Student: The target is a CRISPR-associated protein from Eubacteriales.

Target sequence: MFLNFSNHPSDRWNKAQRQAAERYGEIRDVPFPDVPSLAKTEEITILANQYSERIIRQHPDCVMCQGEFTLTMAVVRRLQKAGILCVCACSERRAVEEHMSDGTTKKTAIFEFVQFRPYEKNRRNVENDKGIKV

Starting binder sequence: SNEAVKDSPKVQKKFEKIISEIGKKEYGFTDKEAKEFTKDSIELLKKIEFKDTPAVVTILKGLLKFFVEDFRKKLARQ

Folding the sequences together gives this model.
């Protein structure tokens, strides 16, 4: 199962991104919450604890984590400690020129899905089985 | 004042009102459903020592969607 934890609903993904996610099975969305600019770190911790617990109990094979930086980091850290693969969607911006009938050129940005890139693992997570602390 | 729900009857009453209003307006709960949902939600907030802060309404909305899921499953079993 592929779990989408982001502000990008999976029903709006292009075919390439959907197919890449479906390699892990059914796609399920957990919408990324609004994170107020006034929120303190303790409040981010509360959200991260609750969201991570809800995600972990669904037993995902892969989780796409994309949203407000501090909550994203806190959730990725918790999911990685639980042995869950965390990724983000990588897209490439391409400019396409269209020559209009009035002699002008229209420039449009197209975003092409490239890959789901794994988040770099915390050194402590990698070394926990060896009893080494960093 | 940053007081936790479990430590302040005043904070608990404030959150009961907010949760009940959200349940009715955003999730379509009846008055009876909103009362039961609010009771369940307050117990969960006490367990995590949830506090009254300037950002509290937005943070609470982010949590309540999970409490609603659990509550709707509870109602479906009745």
């Amino acid at each position: 199962m592929f779990l989408n934890f982001s502000n990008h609903p999976s029903d709006r993904w292009n075919k390439a991104q959907r197919q890449a996610a479906e390699r892990y099975g059914e796609i399920r969305d957990v919408p990324f919450p609004d994170v107020p600019s006034l929120a303190k770190t303790e409040e981010i911790t509360i959200l991260a604890n609750q969201y991570s617990e809800r995600i972990i109990r669904q037993h995902p094979d892969c989780v796409m984590c994309q949203g407000e930086f501090t909550l994203t980091m806190a959730v990725v850290r918790r999911l990685q400690k639980a042995g869950i693969l965390c990724v983000c969607a990588c897209s490439e911006r391409r400019a396409v020129e269209e020559h209009m009938s009035d002699g002008t050129t229209k420039k449009t940005a197209i975003f092409e899905f490239v890959q789901f890139r794994p988040y770099e693992k915390n050194r402590r997570n990698v070394e926990n089985d060896k009893g080494i602390k960093v | 004042s940053n007081e936790a729900v479990k430590d302040s009857p005043k904070v608990q009453k404030k959150f009961e009102k907010i949760i009940s209003e959200i349940g009715k307006k955003e999730y379509g709960f009846t008055d009876k459903e909103a009362k039961e949902f609010t009771k369940d939600s307050i117990e969960l907030l006490k367990k995590i020592e949830f506090k009254d802060t300037p950002a509290v309404v937005t943070i609470l909305k982010g949590l309540l969607k999970f409490f609603v899921e659990d509550f709707r499953k509870k109602l479906a079993r009745q």

Tutor: The structures are modelled, and every effect on binding is a prediction drawn from them, not a measurement.

Student: Binder Phe66, in helix 3, rests against target Val30, Tyr51 and Arg54. Could you check whether Phe66 to Leu gives the target a stronger partner than the starting design?

Tutor: Yes, a stronger partner is predicted. Leucine gives up Val30, keeps Tyr51 and Arg54, and adds contact with target Gln50 and a backbone hydrogen bond to Arg54. A compact aliphatic group may fit this target helix better than a ring. This mutant becomes the running best.

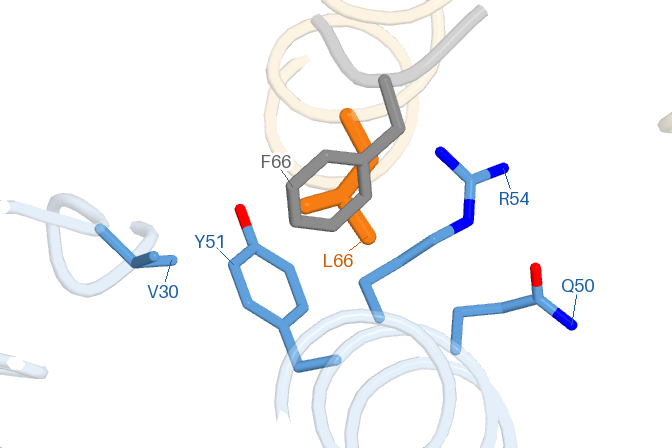
Phe66 to Leu beside target Val30, Gln50, Tyr51 and Arg54, with the old side chain gray, the new one orange and target residues blue. These views use one predicted model apiece and draw its polar contacts as dashes; the text follows the consensus of the predictions, so the two can differ.

Student: In that mutant, binder Lys65 only grazes target Pro31, Phe32, Pro33 and Tyr51. What does Lys65 to Arg do to affinity?

Tutor: It raises the predicted affinity. Arginine lies against Pro31, on a target strand, and hydrogen bonds to its backbone. Its broad guanidinium group probably reaches that backbone more easily. The change is kept.

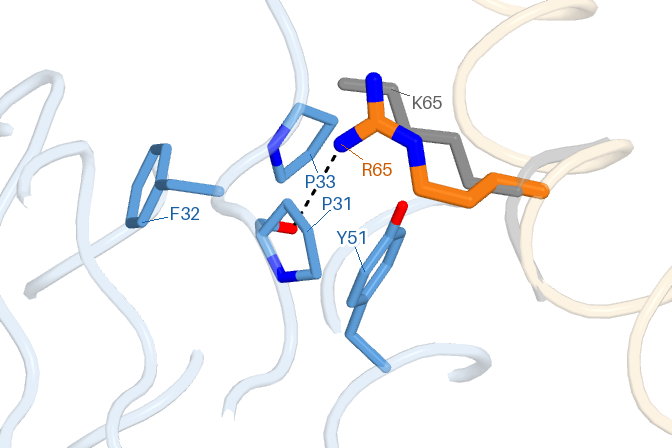
Lys65 to Arg, with target Pro31, Phe32, Pro33 and Tyr51.

Student: Binder Phe67, also in helix 3, makes only slight contact with target Gln50. Does Phe67 to Trp favour binding or disfavour it?

Tutor: It favours binding in the model. Tryptophan hydrogen bonds to Gln50, although binder Arg65 loses its bond to the target backbone. The gain plausibly comes from the indole NH, a donor that phenylalanine lacks. Trp67 joins the running best.

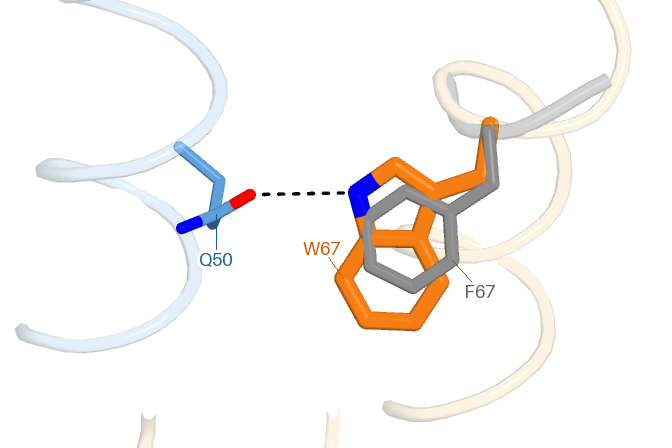
Phe67 to Trp, with target Gln50.

Student: Binder Val56, early in helix 3, just brushes target Glu43. Suppose I say Val56 to Ser would impair recognition of the target. True?

Tutor: Not true; recognition is predicted to improve. Serine also just brushes Glu43, so the contacts don't explain the gain. Perhaps a small polar group is more comfortable beside that acidic residue. Ser56 is carried forward.

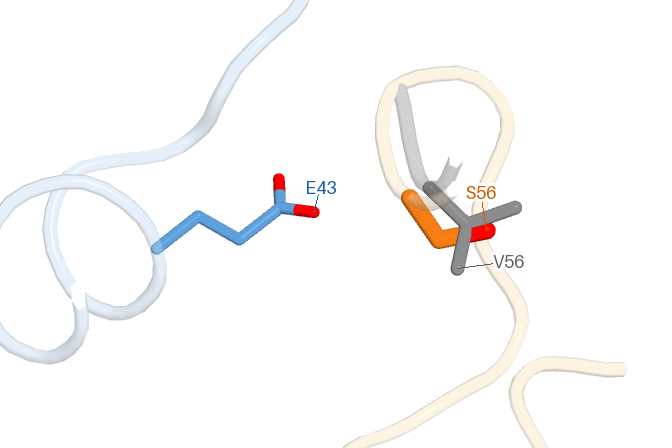
Val56 to Ser, with target Glu43.

Student: With that serine scarcely reaching target Glu43, is binding diminished in the Ser56 to His mutant?

Tutor: Yes, predicted binding is greatly diminished. Histidine meets target Ile46, and other contacts shift. Binder Ala55, Ile59 and Asp70 gain packing, but Ala55 leaves target Pro36, and binder Thr53 loses its hydrogen bond and packing with target Glu43. The larger ring seems to push the binder out of its seat. Serine stays.

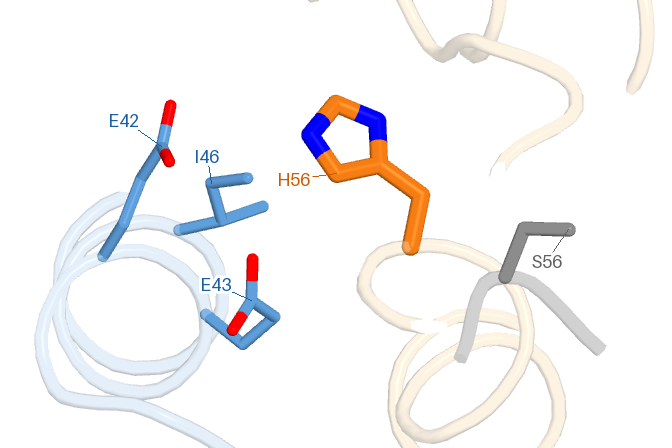
Ser56 to His, with the old binder laid onto the new pose beside target Glu42, Glu43 and Ile46.

Student: Binder Leu66 sits against target Gln50, Tyr51 and Arg54, with a backbone hydrogen bond to Arg54. Does Leu66 to Met give the target a stronger partner than the running best?

Tutor: No, a weaker one, by prediction. Methionine touches the same residues, but the backbone bond goes, as does the bond from binder Trp67 to target Gln50. Binder Glu69 gains packing against Arg54. A flexible, unbranched chain may hold this region less firmly, and leucine is retained.

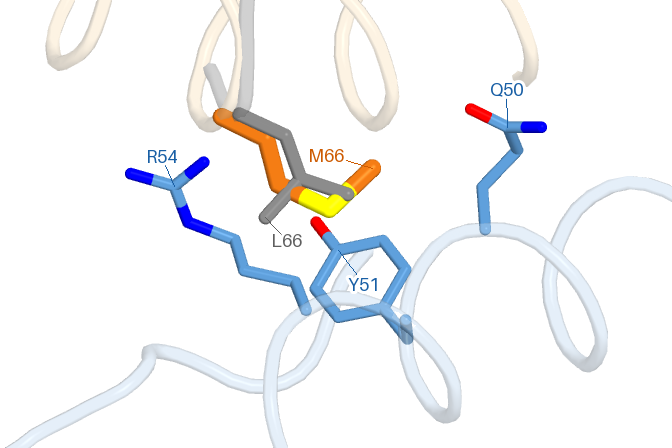
Leu66 to Met, with target Gln50, Tyr51 and Arg54.

Student: Binder Ala55, in helix 3, nestles against Pro36 and Ala39 in a target loop. How does Ala55 to Ser affect affinity?

Tutor: It leaves the computed affinity about where it is. Serine keeps both contacts and adds a hydrogen bond to the Ala39 backbone. That bond may only repay the cost of taking the hydroxyl out of water. Alanine stays.

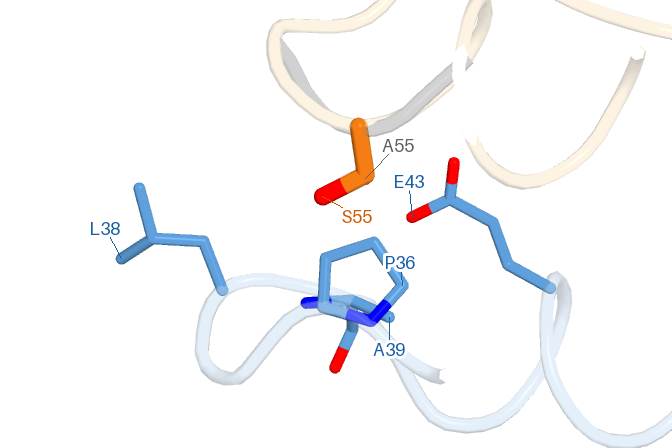
Ala55 to Ser, with target Pro36, Leu38, Ala39 and Glu43.

Student: Thr53, in a binder loop, touches target Glu43 and hydrogen bonds to it. Does Thr53 to Arg favour binding or disfavour it?

Tutor: Neither, the prediction suggests. Arginine still lies against Glu43, but trades the hydrogen bond for a salt bridge with target Glu42. One polar interaction apparently substitutes for the other on this acidic patch. The change is not kept.

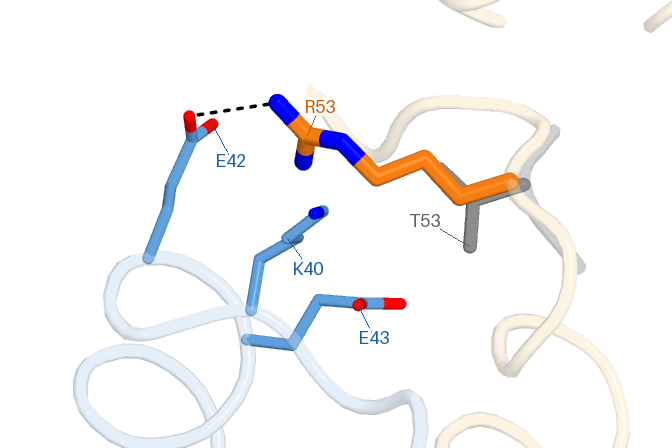
Thr53 to Arg, with target Lys40, Glu42 and Glu43.

Student: Binder Leu63, in helix 3, presses against Ile46, Leu47 and Gln50 on the target helix. Is it true that Leu63 to Gln would impair recognition?

Tutor: True, recognition is expected to suffer badly. Glutamine keeps only Gln50, and binder Trp67 loses its hydrogen bond to that residue. A polar amide is probably a poor cover for the hydrophobic Ile46 and Leu47. Leucine remains.

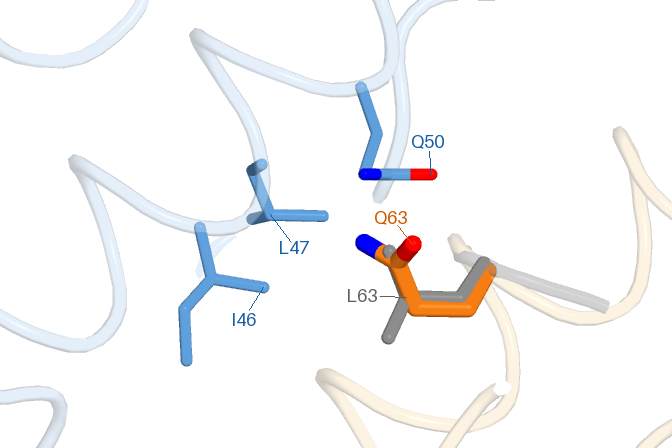
Leu63 to Gln, with target Ile46, Leu47 and Gln50.

Student: One helical turn away, binder Ile59 contacts target Pro36, Glu43 and Leu47. Is binding diminished in the Ile59 to Phe mutant?

Tutor: Yes, sharply diminished in the model. The ring keeps those contacts and adds target Ala39, but its neighbours lose packing: binder Thr53 with target Glu43, binder Ala55 with target Ala39, and binder Leu63 with target Ile46. It likely acts as a wedge in a space that suits isoleucine. The running best is unchanged.

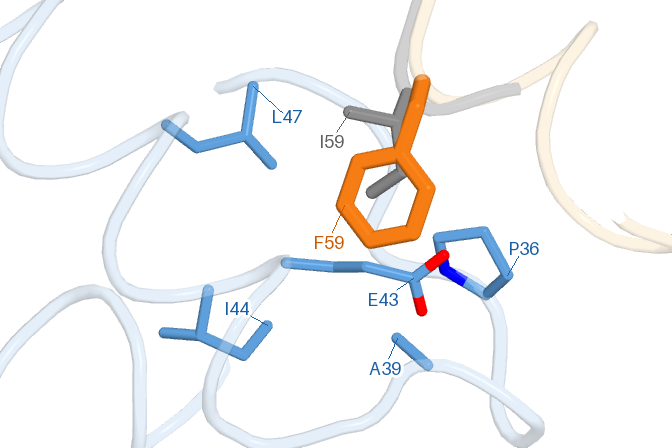
Ile59 to Phe, with target Pro36, Ala39, Glu43, Ile44 and Leu47.

Student: Binder Gly62, in helix 3, makes a backbone hydrogen bond to target Tyr51. Could you check whether Gly62 to Ser makes a stronger partner?

Tutor: It makes an equivalent one, as modelled. Serine only skims target Pro33, Asp34, Leu47 and Tyr51, without that bond. Binder Leu63 loses contact with target Leu47, and binder Arg65 with target Pro31. The contacts don't explain why these losses cost so little. Glycine stays.

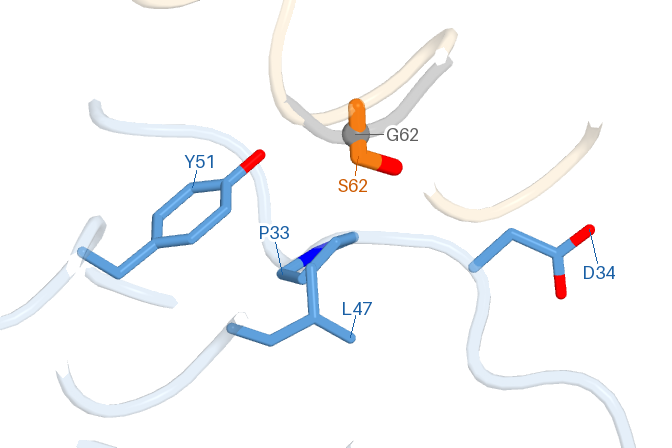
Gly62 to Ser, with target Pro33, Asp34, Leu47 and Tyr51.

Student: Pro54, in the binder loop, hardly reaches target Leu38. What does Pro54 to Lys do to affinity?

Tutor: It leaves predicted affinity essentially alone. Lysine makes the same glancing contact, so this position probably lies at the rim, where the side chain matters little. Proline is retained.

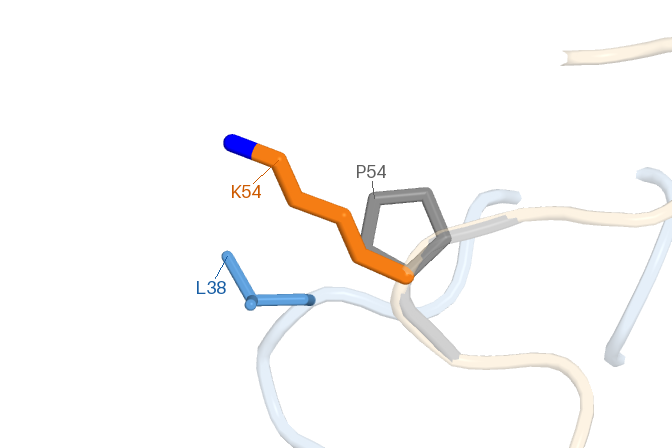
Pro54 to Lys, with target Leu38.

Student: Back at binder Leu66, with its packing against target Gln50, Tyr51 and Arg54 and its backbone bond, does Leu66 to Ile favour binding or disfavour it?

Tutor: Neither, it seems from the model. Isoleucine keeps the packing without the hydrogen bond to Arg54. Losing that bond is therefore unlikely to explain the methionine result by itself; a compact, branched hydrophobic shape may matter more. Leucine stays.

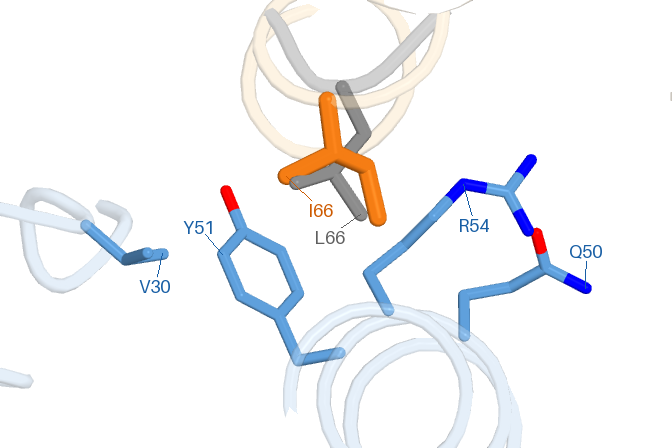
Leu66 to Ile, with target Val30, Gln50, Tyr51 and Arg54.

Student: Binder Leu63 covers target Ile46, Leu47 and Gln50. Suppose I claim that Leu63 to Met would impair recognition. True?

Tutor: Not true; predicted recognition stays steady. Methionine holds Ile46 and Gln50, though it lets go of Leu47. Unlike glutamine, it is nonpolar and still covers part of the hydrophobic patch, which may be enough. The running best keeps leucine.

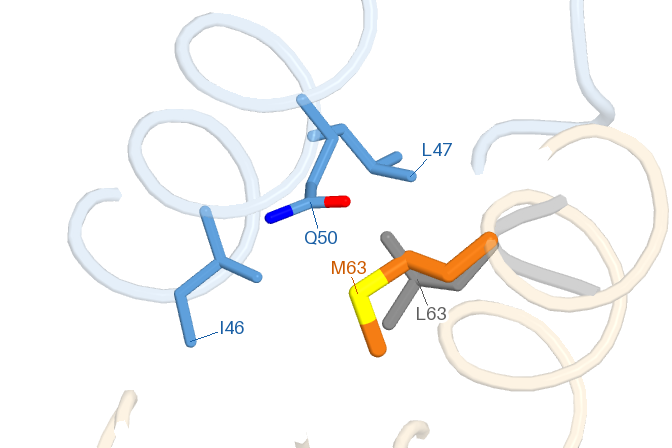
Leu63 to Met, with target Ile46, Leu47 and Gln50.

Student: Given that binder Leu66 leans on target Gln50, Tyr51 and Arg54, is binding diminished in the Leu66 to Lys mutant?

Tutor: Yes, it is predicted to be greatly diminished. The mutant cannot be placed reliably on the target, so its contacts are unknown. A positive charge might be unwelcome at a packed site beside Arg54, but that is only an inference. The change is dropped.

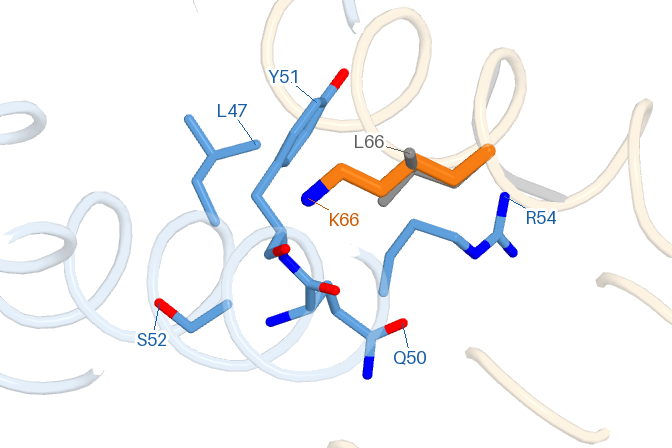
Leu66 to Lys, with the mutant laid onto the earlier design's pose beside target Leu47, Gln50, Tyr51, Ser52 and Arg54.

Student: Phe50, in a binder loop, lightly touches target Ile46. Does Phe50 to Tyr give the target a stronger partner than the running best?

Tutor: No, a comparable one is predicted. Tyrosine settles more fully against Ile46, but the extra contact seems to count for little, perhaps because it is peripheral. Phenylalanine remains.

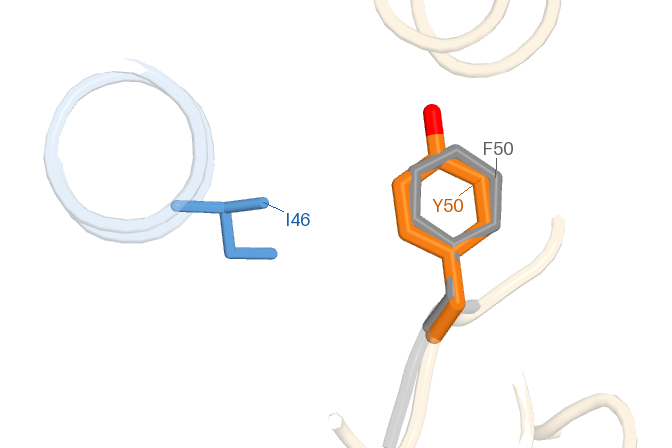
Phe50 to Tyr, with target Ile46.

Student: Binder Arg65 now rests against target Pro31. What does Arg65 to Lys, restoring the starting residue, do to affinity?

Tutor: It leaves modelled affinity about the same. Lysine merely grazes target Phe32 and Tyr51. Arginine's earlier advantage may depend on its hydrogen bond to the Pro31 backbone, which disappears when binder Trp67 arrives. The worth of a residue can thus depend on its neighbours. Arginine stays.

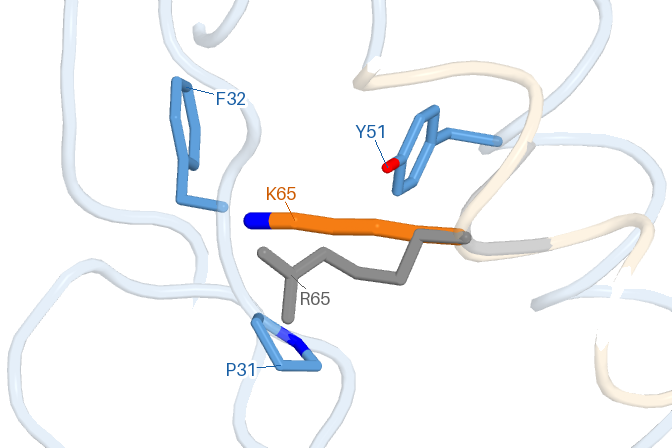
Arg65 to Lys, with target Pro31, Phe32 and Tyr51.

Student: At binder Leu63, which meets target Ile46, Leu47 and Gln50, does Leu63 to Phe favour binding or disfavour it?

Tutor: It disfavours binding, according to the prediction. Phenylalanine touches the same residues, so the contacts alone don't explain the drop. A rigid, flat ring may fit less comfortably than leucine or methionine. Leucine is kept.

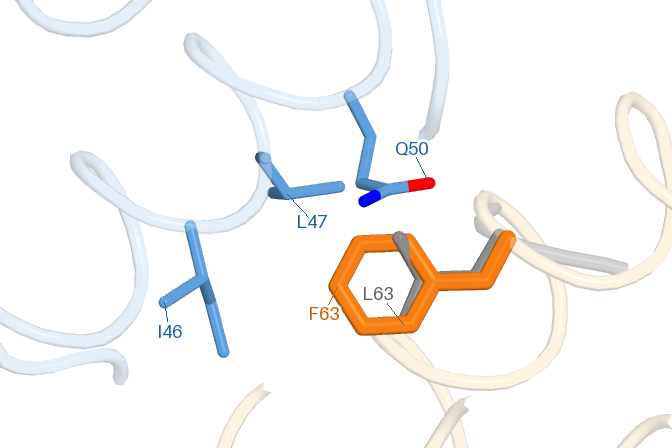
Leu63 to Phe, with target Ile46, Leu47 and Gln50.

Student: Which design comes out best overall?

Tutor: The one combining Phe66 to Leu, Lys65 to Arg, Phe67 to Trp and Val56 to Ser. It is predicted to bind far better than the starting design, and its interface is modelled with confidence.

Its sequence: SNEAVKDSPKVQKKFEKIISEIGKKEYGFTDKEAKEFTKDSIELLKKIEFKDTPASVTILKGLLRLWVEDFRKKLARQ

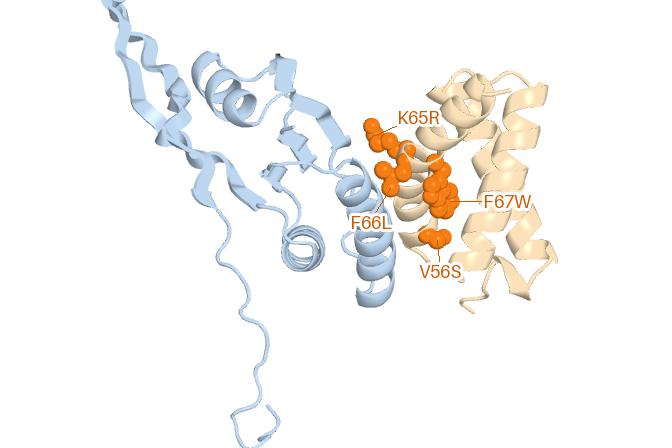
The whole final complex, with the target pale blue, the binder pale orange and the side chains that differ from the start as orange spheres.

Student: So what does this target want from a binder?

Tutor: The predictions favour a helix with medium-sized aliphatic side chains at the centre of its binding face. On the binder, that means isoleucine at 59 against target Pro36, Glu43 and Leu47; leucine or methionine at 63 against target Ile46 and Gln50; and leucine or isoleucine at 66 against target Gln50, Tyr51 and Arg54.

Around that core, they favour a small serine at binder position 56 and a tryptophan at 67 that hydrogen bonds to target Gln50. Threonine or arginine at binder position 53 suits the target's acidic Glu42 and Glu43. Binder Ala55 and Thr58 cover the target loop around Pro36, while binder Glu69 and Asp70 form salt bridges with target Arg54, and Asp70 also with target Arg57, though no mutant tests 58, 69 or 70. The alternatives tried at binder positions 50, 54, 55, 62 and 65 make little predicted difference to the finished design.

The predictions argue against bulky rings at binder positions 56, 59, 63 and 66, against glutamine at 63, and against methionine or especially lysine at 66. An added contact seems to be a poor bargain when it unseats the neighbouring residues.